Recognition of a bacterial thioredoxin by an antibody Fv

The surface around the active-site cysteines of bacterial thioredoxin is built largely from loops. It presents an exposed tryptophan, prolines, small nonpolar residues and open stretches of backbone, with polar side chains at the rim. A binder has to displace water from this surface while compensating the polar groups it covers.

Target sequence: MSHAIPKVTDAEFPGMVLGGGRPSVVDFWATWCAPCRQLDGILEEMARSYEGKISFYKVDVNESAGTASRYAVRSIPTLLFFDGGEVVDQAVGAISREDIEEKLRQLAAGG

Starting Fv: VH: QVQLVQSGAEVRKPGASVKVSCKASGDSFSDHLISWVRQAPGQGLEWMGSIFAKYDWRAYAQKFQGRVTITADESTSTAYMELSSLRSEDTAIYYCARSDTDNNVLDSWGKGTLVTVSS VL: DIQMTQSPSTLSASIGDRVTITCRASEGIFNWLAWYQQKPGKAPKLLIYKASSLQSGAPSRFSGSGSGTDFTLTISSLQPDDFATYYCQQTFSIVLTFGGGTKLEIK

A model of the two together, with the target as the first chain:
Amino acid sequence: MSHAIPKVTDAEFPGMVLGGGRPSVVDFWATWCAPCRQLDGILEEMARSYEGKISFYKVDVNESAGTASRYAVRSIPTLLFFDGGEVVDQAVGAISREDIEEKLRQLAAGG
Amino acid sequence: QVQLVQSGAEVRKPGASVKVSCKASGDSFSDHLISWVRQAPGQGLEWMGSIFAKYDWRAYAQKFQGRVTITADESTSTAYMELSSLRSEDTAIYYCARSDTDNNVLDSWGKGTLVTVSS
Amino acid sequence: DIQMTQSPSTLSASIGDRVTITCRASEGIFNWLAWYQQKPGKAPKLLIYKASSLQSGAPSRFSGSGSGTDFTLTISSLQPDDFATYYCQQTFSIVLTFGGGTKLEIK
């Protein structure tokens, strides 16, 4: 199946992200955001490396404004890191591959 | 080729509000992010907020949250910036600018609107 | 927000000099960095995008370099028209931030 990170709508978010059994990473983005598209490529590689350990999702801030508002996402791209249904970390702005990898290691270790 | 035409200079007293307009002529208005950037005398550039009219999407700098409102009228290709509870520190030139979609740079700028806040 | 630290704040130079202005981002921004030139009484004008790409119509004596957090604008041989203020700006986040500016003055 495709390795693309699945898009999650406002209606799907509670069940998929908050109700999921694994930690997750949510990428807040928009189709018109060129830097967001660059980050998406990096995250797809990471999603393959953490398959089975961390779930990856993306939220289009135009289509799913309710979720972006709920988590006070002021800028894009933004990554939110979830564990146990709660935000445990974030990255607001450009993150190097190394920075993303460290945050994922922390998330997979439980904290 | 787009041109951004801004409304004329304004003088206000402290505590008042001001609303500056930015009309785009030429290419599509609603397909681009429109940003408001101000510059106080002798100071640098300070982003206030942006709007993407097609998506009804807005973002504001934290410093101005609660005091700035950015709106757009797609039918007239006009963006507006309203700043409330004015203080003398709000004396500045207020620019509107348009982002290109590929590089996220401000490639077109209005000439600026001087807003003077004085007692 | 991604903070941009620009140096020097003022630079005095002579016509013909090679001039270097630096910009540092508080977070990695890959190459999403722009440079603007502003003359007194005028709006800023885009010179460089994506760290090193020269904007159409900008003089070839301007060049940009850098990636990650550290960026440089270079003017290879300063001309009278280049005395202005220069700003860097990160273009990665839609929360736009600018460097504090470098005023380039005639010596």

Every structure and outcome described here came from a model's prediction, not from an experiment. Residues are numbered sequentially along each chain, not by an antibody scheme, and those of the binder are marked heavy or light.

The starting Fv served as the first working design. Its heavy L33, F52, Y55 and W57 gathered around target W32. Light F30 lay against target Q38 and I42, light W32 and F92 met target P35, and light I94 formed a backbone-to-backbone hydrogen bond with target I76.

Round 1. Heavy L33->V, in CDR-H1, was predicted to leave binding about the same. Leucine had rested against target W32, whereas the shorter valine made no lasting contact, which suggested that this contact contributed little. The working design kept its leucine.

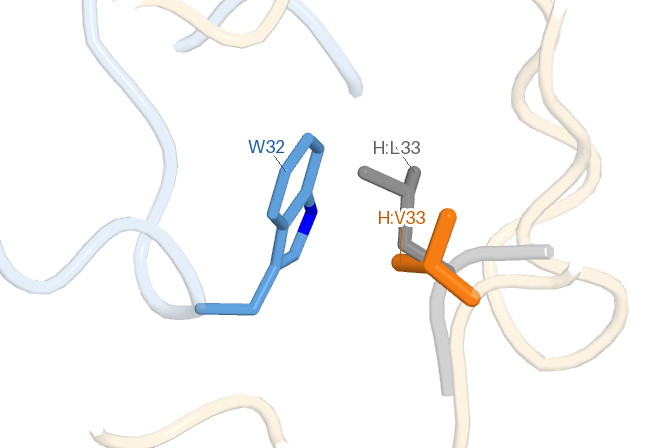
Heavy L33->V beside target W32, with the old side chain in gray, the new one in orange and the target in blue. Dashes in these pictures mark polar contacts in a single prediction; a bond that most other predictions lack is treated as absent in the text.

Round 2. Light F92->L and S93->N, neighbors in CDR-L3, were together predicted to weaken binding greatly. The phenylalanine had covered target P35, P77, G93 and A94, while the serine only grazed target S75 and I76. The variant could not be placed reliably on the target. Loss of the broad ring was a plausible cause, but the two changes could not be separated.

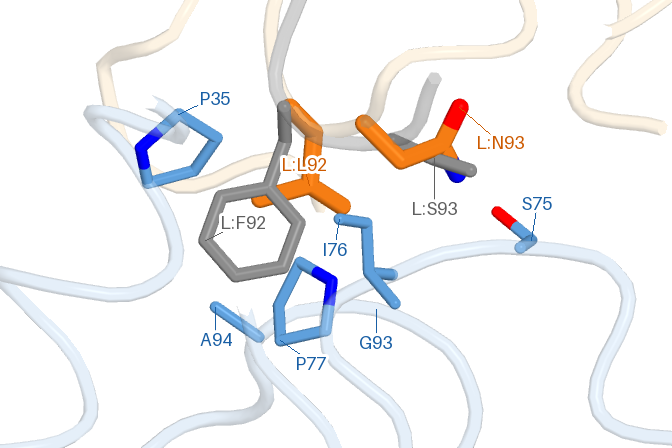
Light F92->L and S93->N with target P35, S75, I76, P77, G93 and A94.

Round 3. With light F30->D in CDR-L1 and light I94->L in CDR-L3, predicted binding became much weaker. Aspartate exchanged packing against target Q38 and I42 for a hydrogen bond to that glutamine. Leucine still reached target W32 and I76, but lost target S75 and the backbone bond to I76. Either the cost of desolvating a carboxylate or the broken backbone pairing could have been responsible.

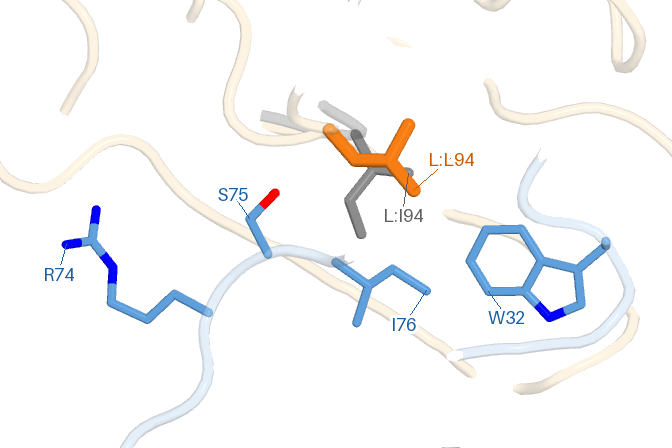
Light I94->L with target W32, R74, S75 and I76.

Round 4. Heavy F52->G, in CDR-H2, was predicted to weaken binding. The ring had lain against target W32, and glycine kept no stable contact. The loss probably reflected poorer burial of the indole, perhaps along with a more flexible loop.

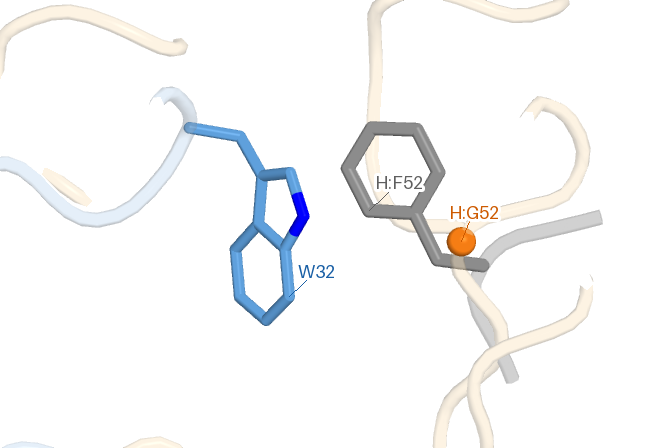
Heavy F52->G beside target W32.

Round 5. Light G28->N and I29->V, in CDR-L1, gave weaker predicted binding. Both original residues had only brushed target A94, as the valine still did. Asparagine settled against target I95 and S96 and hydrogen-bonded to the backbone of the former. Light S93 gained a hydrogen bond to target S75, while light F30 lost target Q38. The contacts, mostly gains, did not readily explain the result.

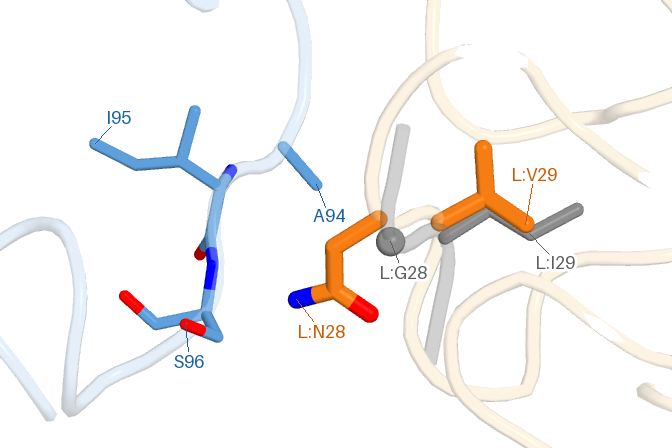
Light G28->N and I29->V with target A94, I95 and S96.

Round 6. Pairing light W32->F, in CDR-L1, with light F92->L was predicted to weaken binding severely. The tryptophan had covered target A34 and P35 and hydrogen-bonded to target Q38, and light F92 had also met that proline. No dependable complex emerged, possibly because both side chains over the proline had shrunk at once.

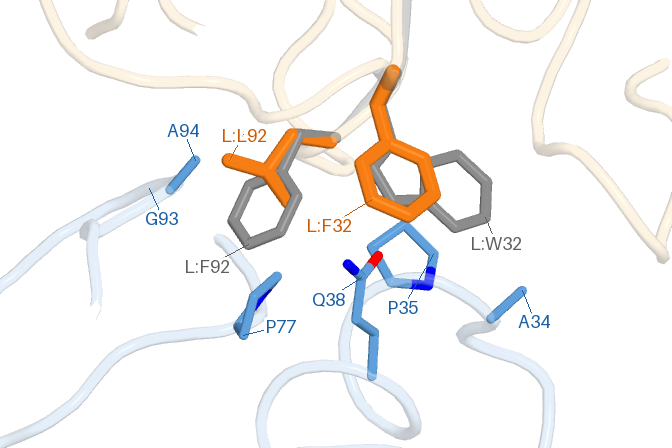
Light F92->L and W32->F, laid onto the earlier design's pose, with target A34, P35, Q38, P77, G93 and A94.

Round 7. Heavy T101->K, in CDR-H3, and light F30->M were predicted to strengthen binding, and both entered the working design. The threonine had skimmed target W32 and A34, whereas the lysine engaged target R37 in a hydrogen bond involving backbone. Methionine lay on target A94 instead of Q38 and I42. Light W32 now packed against target Q38, and light I94 lost target S75. The new bond and the rearranged packing may each have helped.

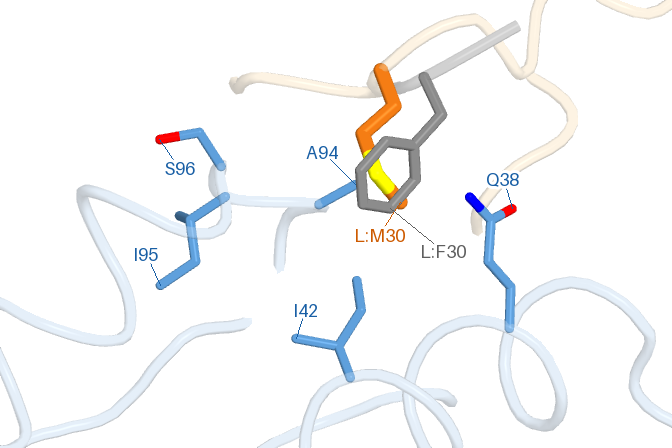
Light F30->M with target Q38, I42, A94, I95 and S96.

Round 8. Light I94->Y alone was predicted to weaken binding greatly. Isoleucine had fitted against target W32 and I76 while pairing with the backbone of the latter. The variant had no trustworthy placement, suggesting that a phenol ring was too bulky for so close an approach.

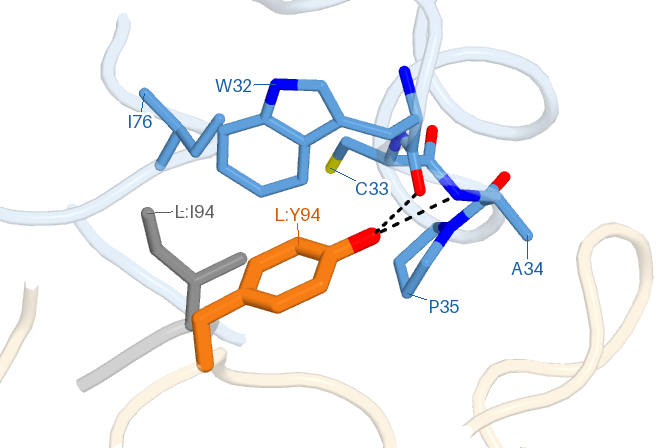
Light I94->Y with target W32, C33, A34, P35 and I76.

Round 9. After light M30->S, predicted binding was far weaker. Methionine had rested on target A94, and with serine the arrangement of the complex became uncertain. A short polar side chain probably could not supply the nonpolar cover given by methionine or phenylalanine, a reading that also fitted the aspartate of round 3.

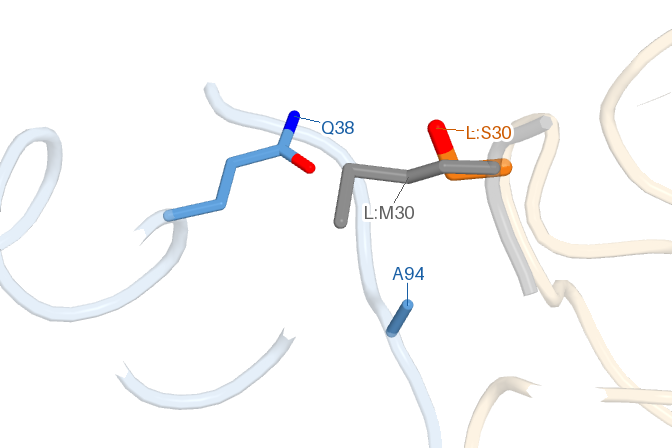
Light M30->S, laid onto the earlier design's pose, with target Q38 and A94.

Round 10. Light F92->M and I94->V together were predicted to strengthen binding and were carried forward. Valine preserved the packing on target W32 and I76 and the backbone bond. Methionine only lightly touched the patch that the ring had covered, and light G28 lost a backbone bond to target A94. The contacts therefore left the gain unexplained, although valine, which shares isoleucine's beta branch, appeared to fit well.

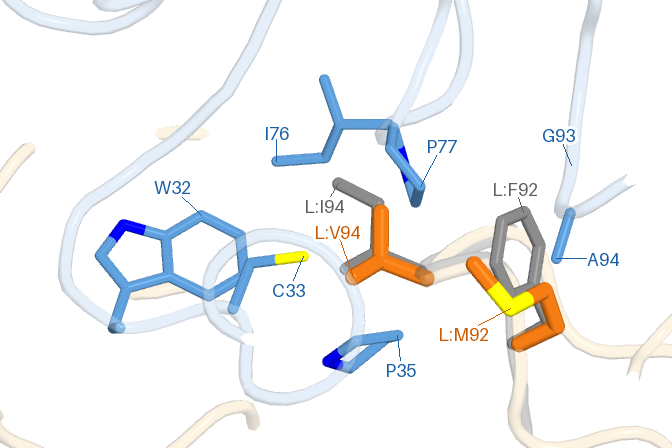
Light F92->M and I94->V with target W32, C33, P35, I76, P77, G93 and A94.

Round 11. Heavy Y55->Q, in CDR-H2, with light V94->F was predicted to weaken binding sharply. Glutamine kept target N62 and hydrogen-bonded to target T31, but gave up target W32. Phenylalanine touched that tryptophan but lost both packing and backbone pairing with target I76. Heavy N104 also left target P35, light V95 left target S75, and light W32 lost its bond to target Q38, as though the larger residue had wedged the surfaces apart.

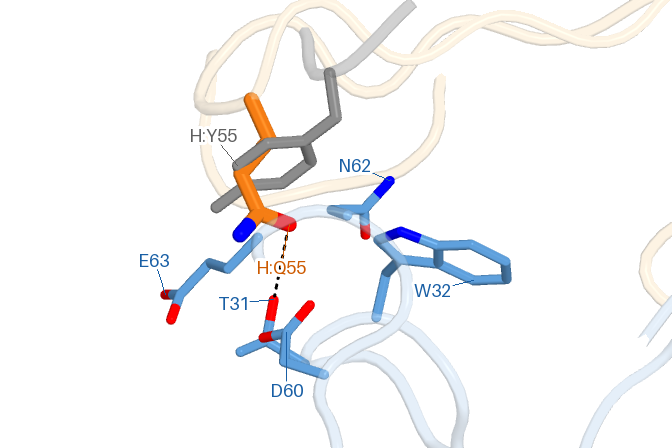
Heavy Y55->Q with target T31, W32, D60, N62 and E63.

Round 12. Light S93->T was predicted to strengthen binding and joined the working design. Where serine had grazed target S75 and I76, threonine packed against target V92. Light M92 gained a backbone-to-backbone bond with target A94, and light V94 shifted from target W32 to C33. The added methyl group seemed to seat CDR-L3 better, outweighing the loss of the hydrogen bond between light W32 and target Q38.

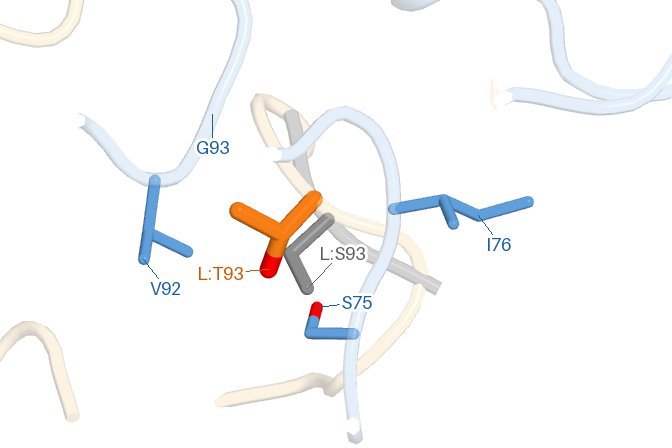
Light S93->T with target S75, I76, V92 and G93.

Round 13. Heavy L33->E and light V95->Y, the latter in CDR-L3, led to weaker predicted binding. Glutamate scarcely reached target W32, and tyrosine replaced packing on target S75 with a hydrogen bond involving backbone. Heavy Y55 gained a similar bond to target N62, and light V94 moved from target C33 back to W32. A charge beside the indole or a disturbed CDR-L3 may have cost more than the new bonds returned.

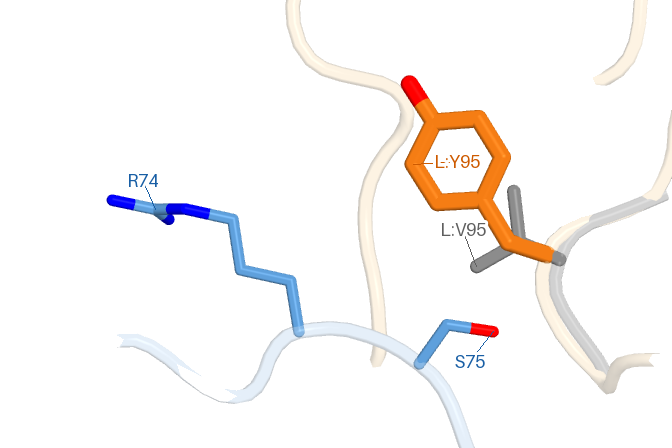
Light V95->Y with target R74 and S75.

Round 14. Heavy W57->F, in CDR-H2, and light W32->Y were predicted to weaken binding greatly. Phenylalanine retained target W32 and V61 and added I76. Tyrosine hydrogen-bonded to target Q38 but no longer covered target A34 and P35, and light V94 lost target C33. The uncovered patch was a likely cause, though neither change was tested alone.

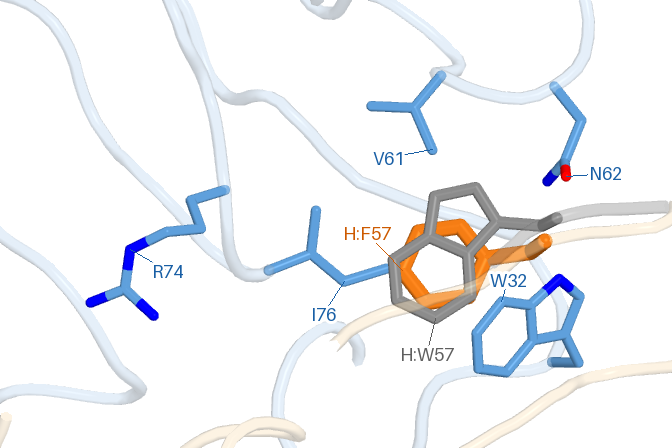
Heavy W57->F with target W32, V61, N62, R74 and I76.

Round 15. Light W32->Y combined with light M92->F made predicted binding far weaker. The tryptophan had spanned target A34, P35, Q38 and A94, and the methionine had followed target G93 to I95. The variant found no reliable position. Since earlier working designs had accommodated light F92, suspicion fell on the tyrosine, although the remodelled CDR-L3 might no longer have suited phenylalanine.

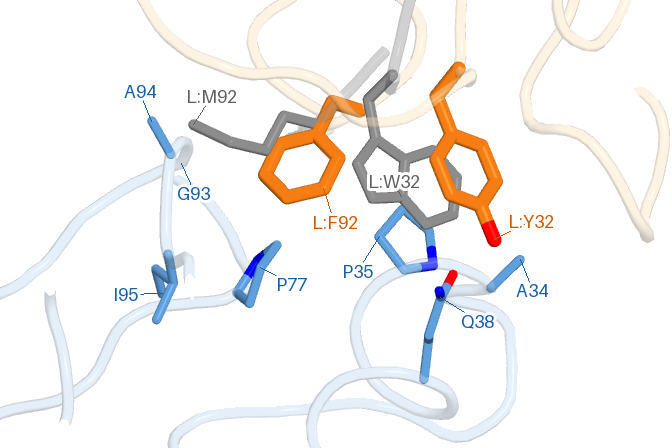
Light M92->F and W32->Y with target A34, P35, Q38, P77, G93, A94 and I95.

Round 16. Heavy L33->R with light T93->I was predicted to weaken binding severely. Arginine still lay against target W32, isoleucine reached target S75 as well as V92, and heavy D102 gained a salt bridge to target R37. However, light M92 lost its backbone bond to target A94. The larger neighbor may have displaced that backbone, or the arginine may have been costly to bury.

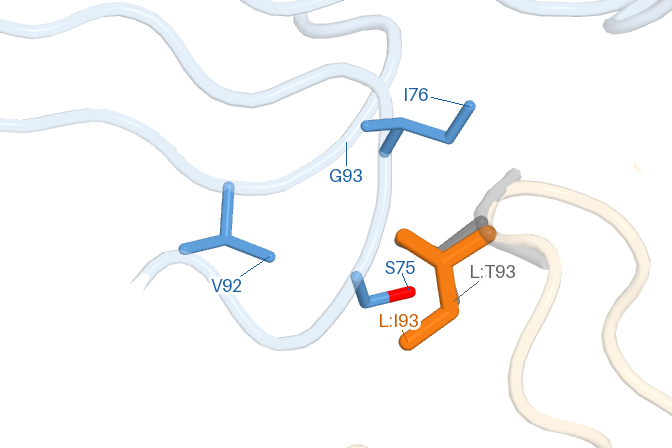
Light T93->I with target S75, I76, V92 and G93.

The best design was that of round 12, which carried heavy T101->K and light F30->M, F92->M, S93->T and I94->V. It was predicted to bind far more strongly than the starting Fv, and its interface was modelled with confidence.

Final Fv: VH: QVQLVQSGAEVRKPGASVKVSCKASGDSFSDHLISWVRQAPGQGLEWMGSIFAKYDWRAYAQKFQGRVTITADESTSTAYMELSSLRSEDTAIYYCARSDKDNNVLDSWGKGTLVTVSS VL: DIQMTQSPSTLSASIGDRVTITCRASEGIMNWLAWYQQKPGKAPKLLIYKASSLQSGAPSRFSGSGSGTDFTLTISSLQPDDFATYYCQQTMTVVLTFGGGTKLEIK

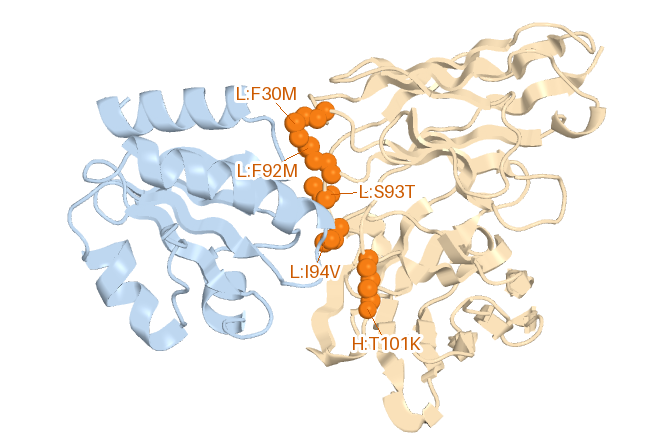
The final complex, with the target in pale blue, the binder in pale orange and side chains that differ from the start as orange spheres.

The predictions favored a CDR-L3 that paired its backbone with target I76 and A94. This went with a compact, beta-branched residue at light 94, threonine at light 93 against target V92, methionine at light 92 along target G93 to I95, and valine at light 95 on target S75. They also favored tryptophan at light 32 over target A34 and P35, a sizeable nonpolar residue at light 30, and the aromatic heavy F52, Y55 and W57 around target W32. Heavy K101 met target R37, while heavy 33 accepted leucine or valine.

Single changes argued against tyrosine at light 94, serine at light 30 and glycine at heavy 52. Paired changes argued, less directly, against smaller rings at light 32, leucine at light 92 or 94, and a charge at heavy 33. Added hydrogen bonds and salt bridges generally did not rescue predicted binding when the central nonpolar cover or the backbone pairing of CDR-L3 was lost.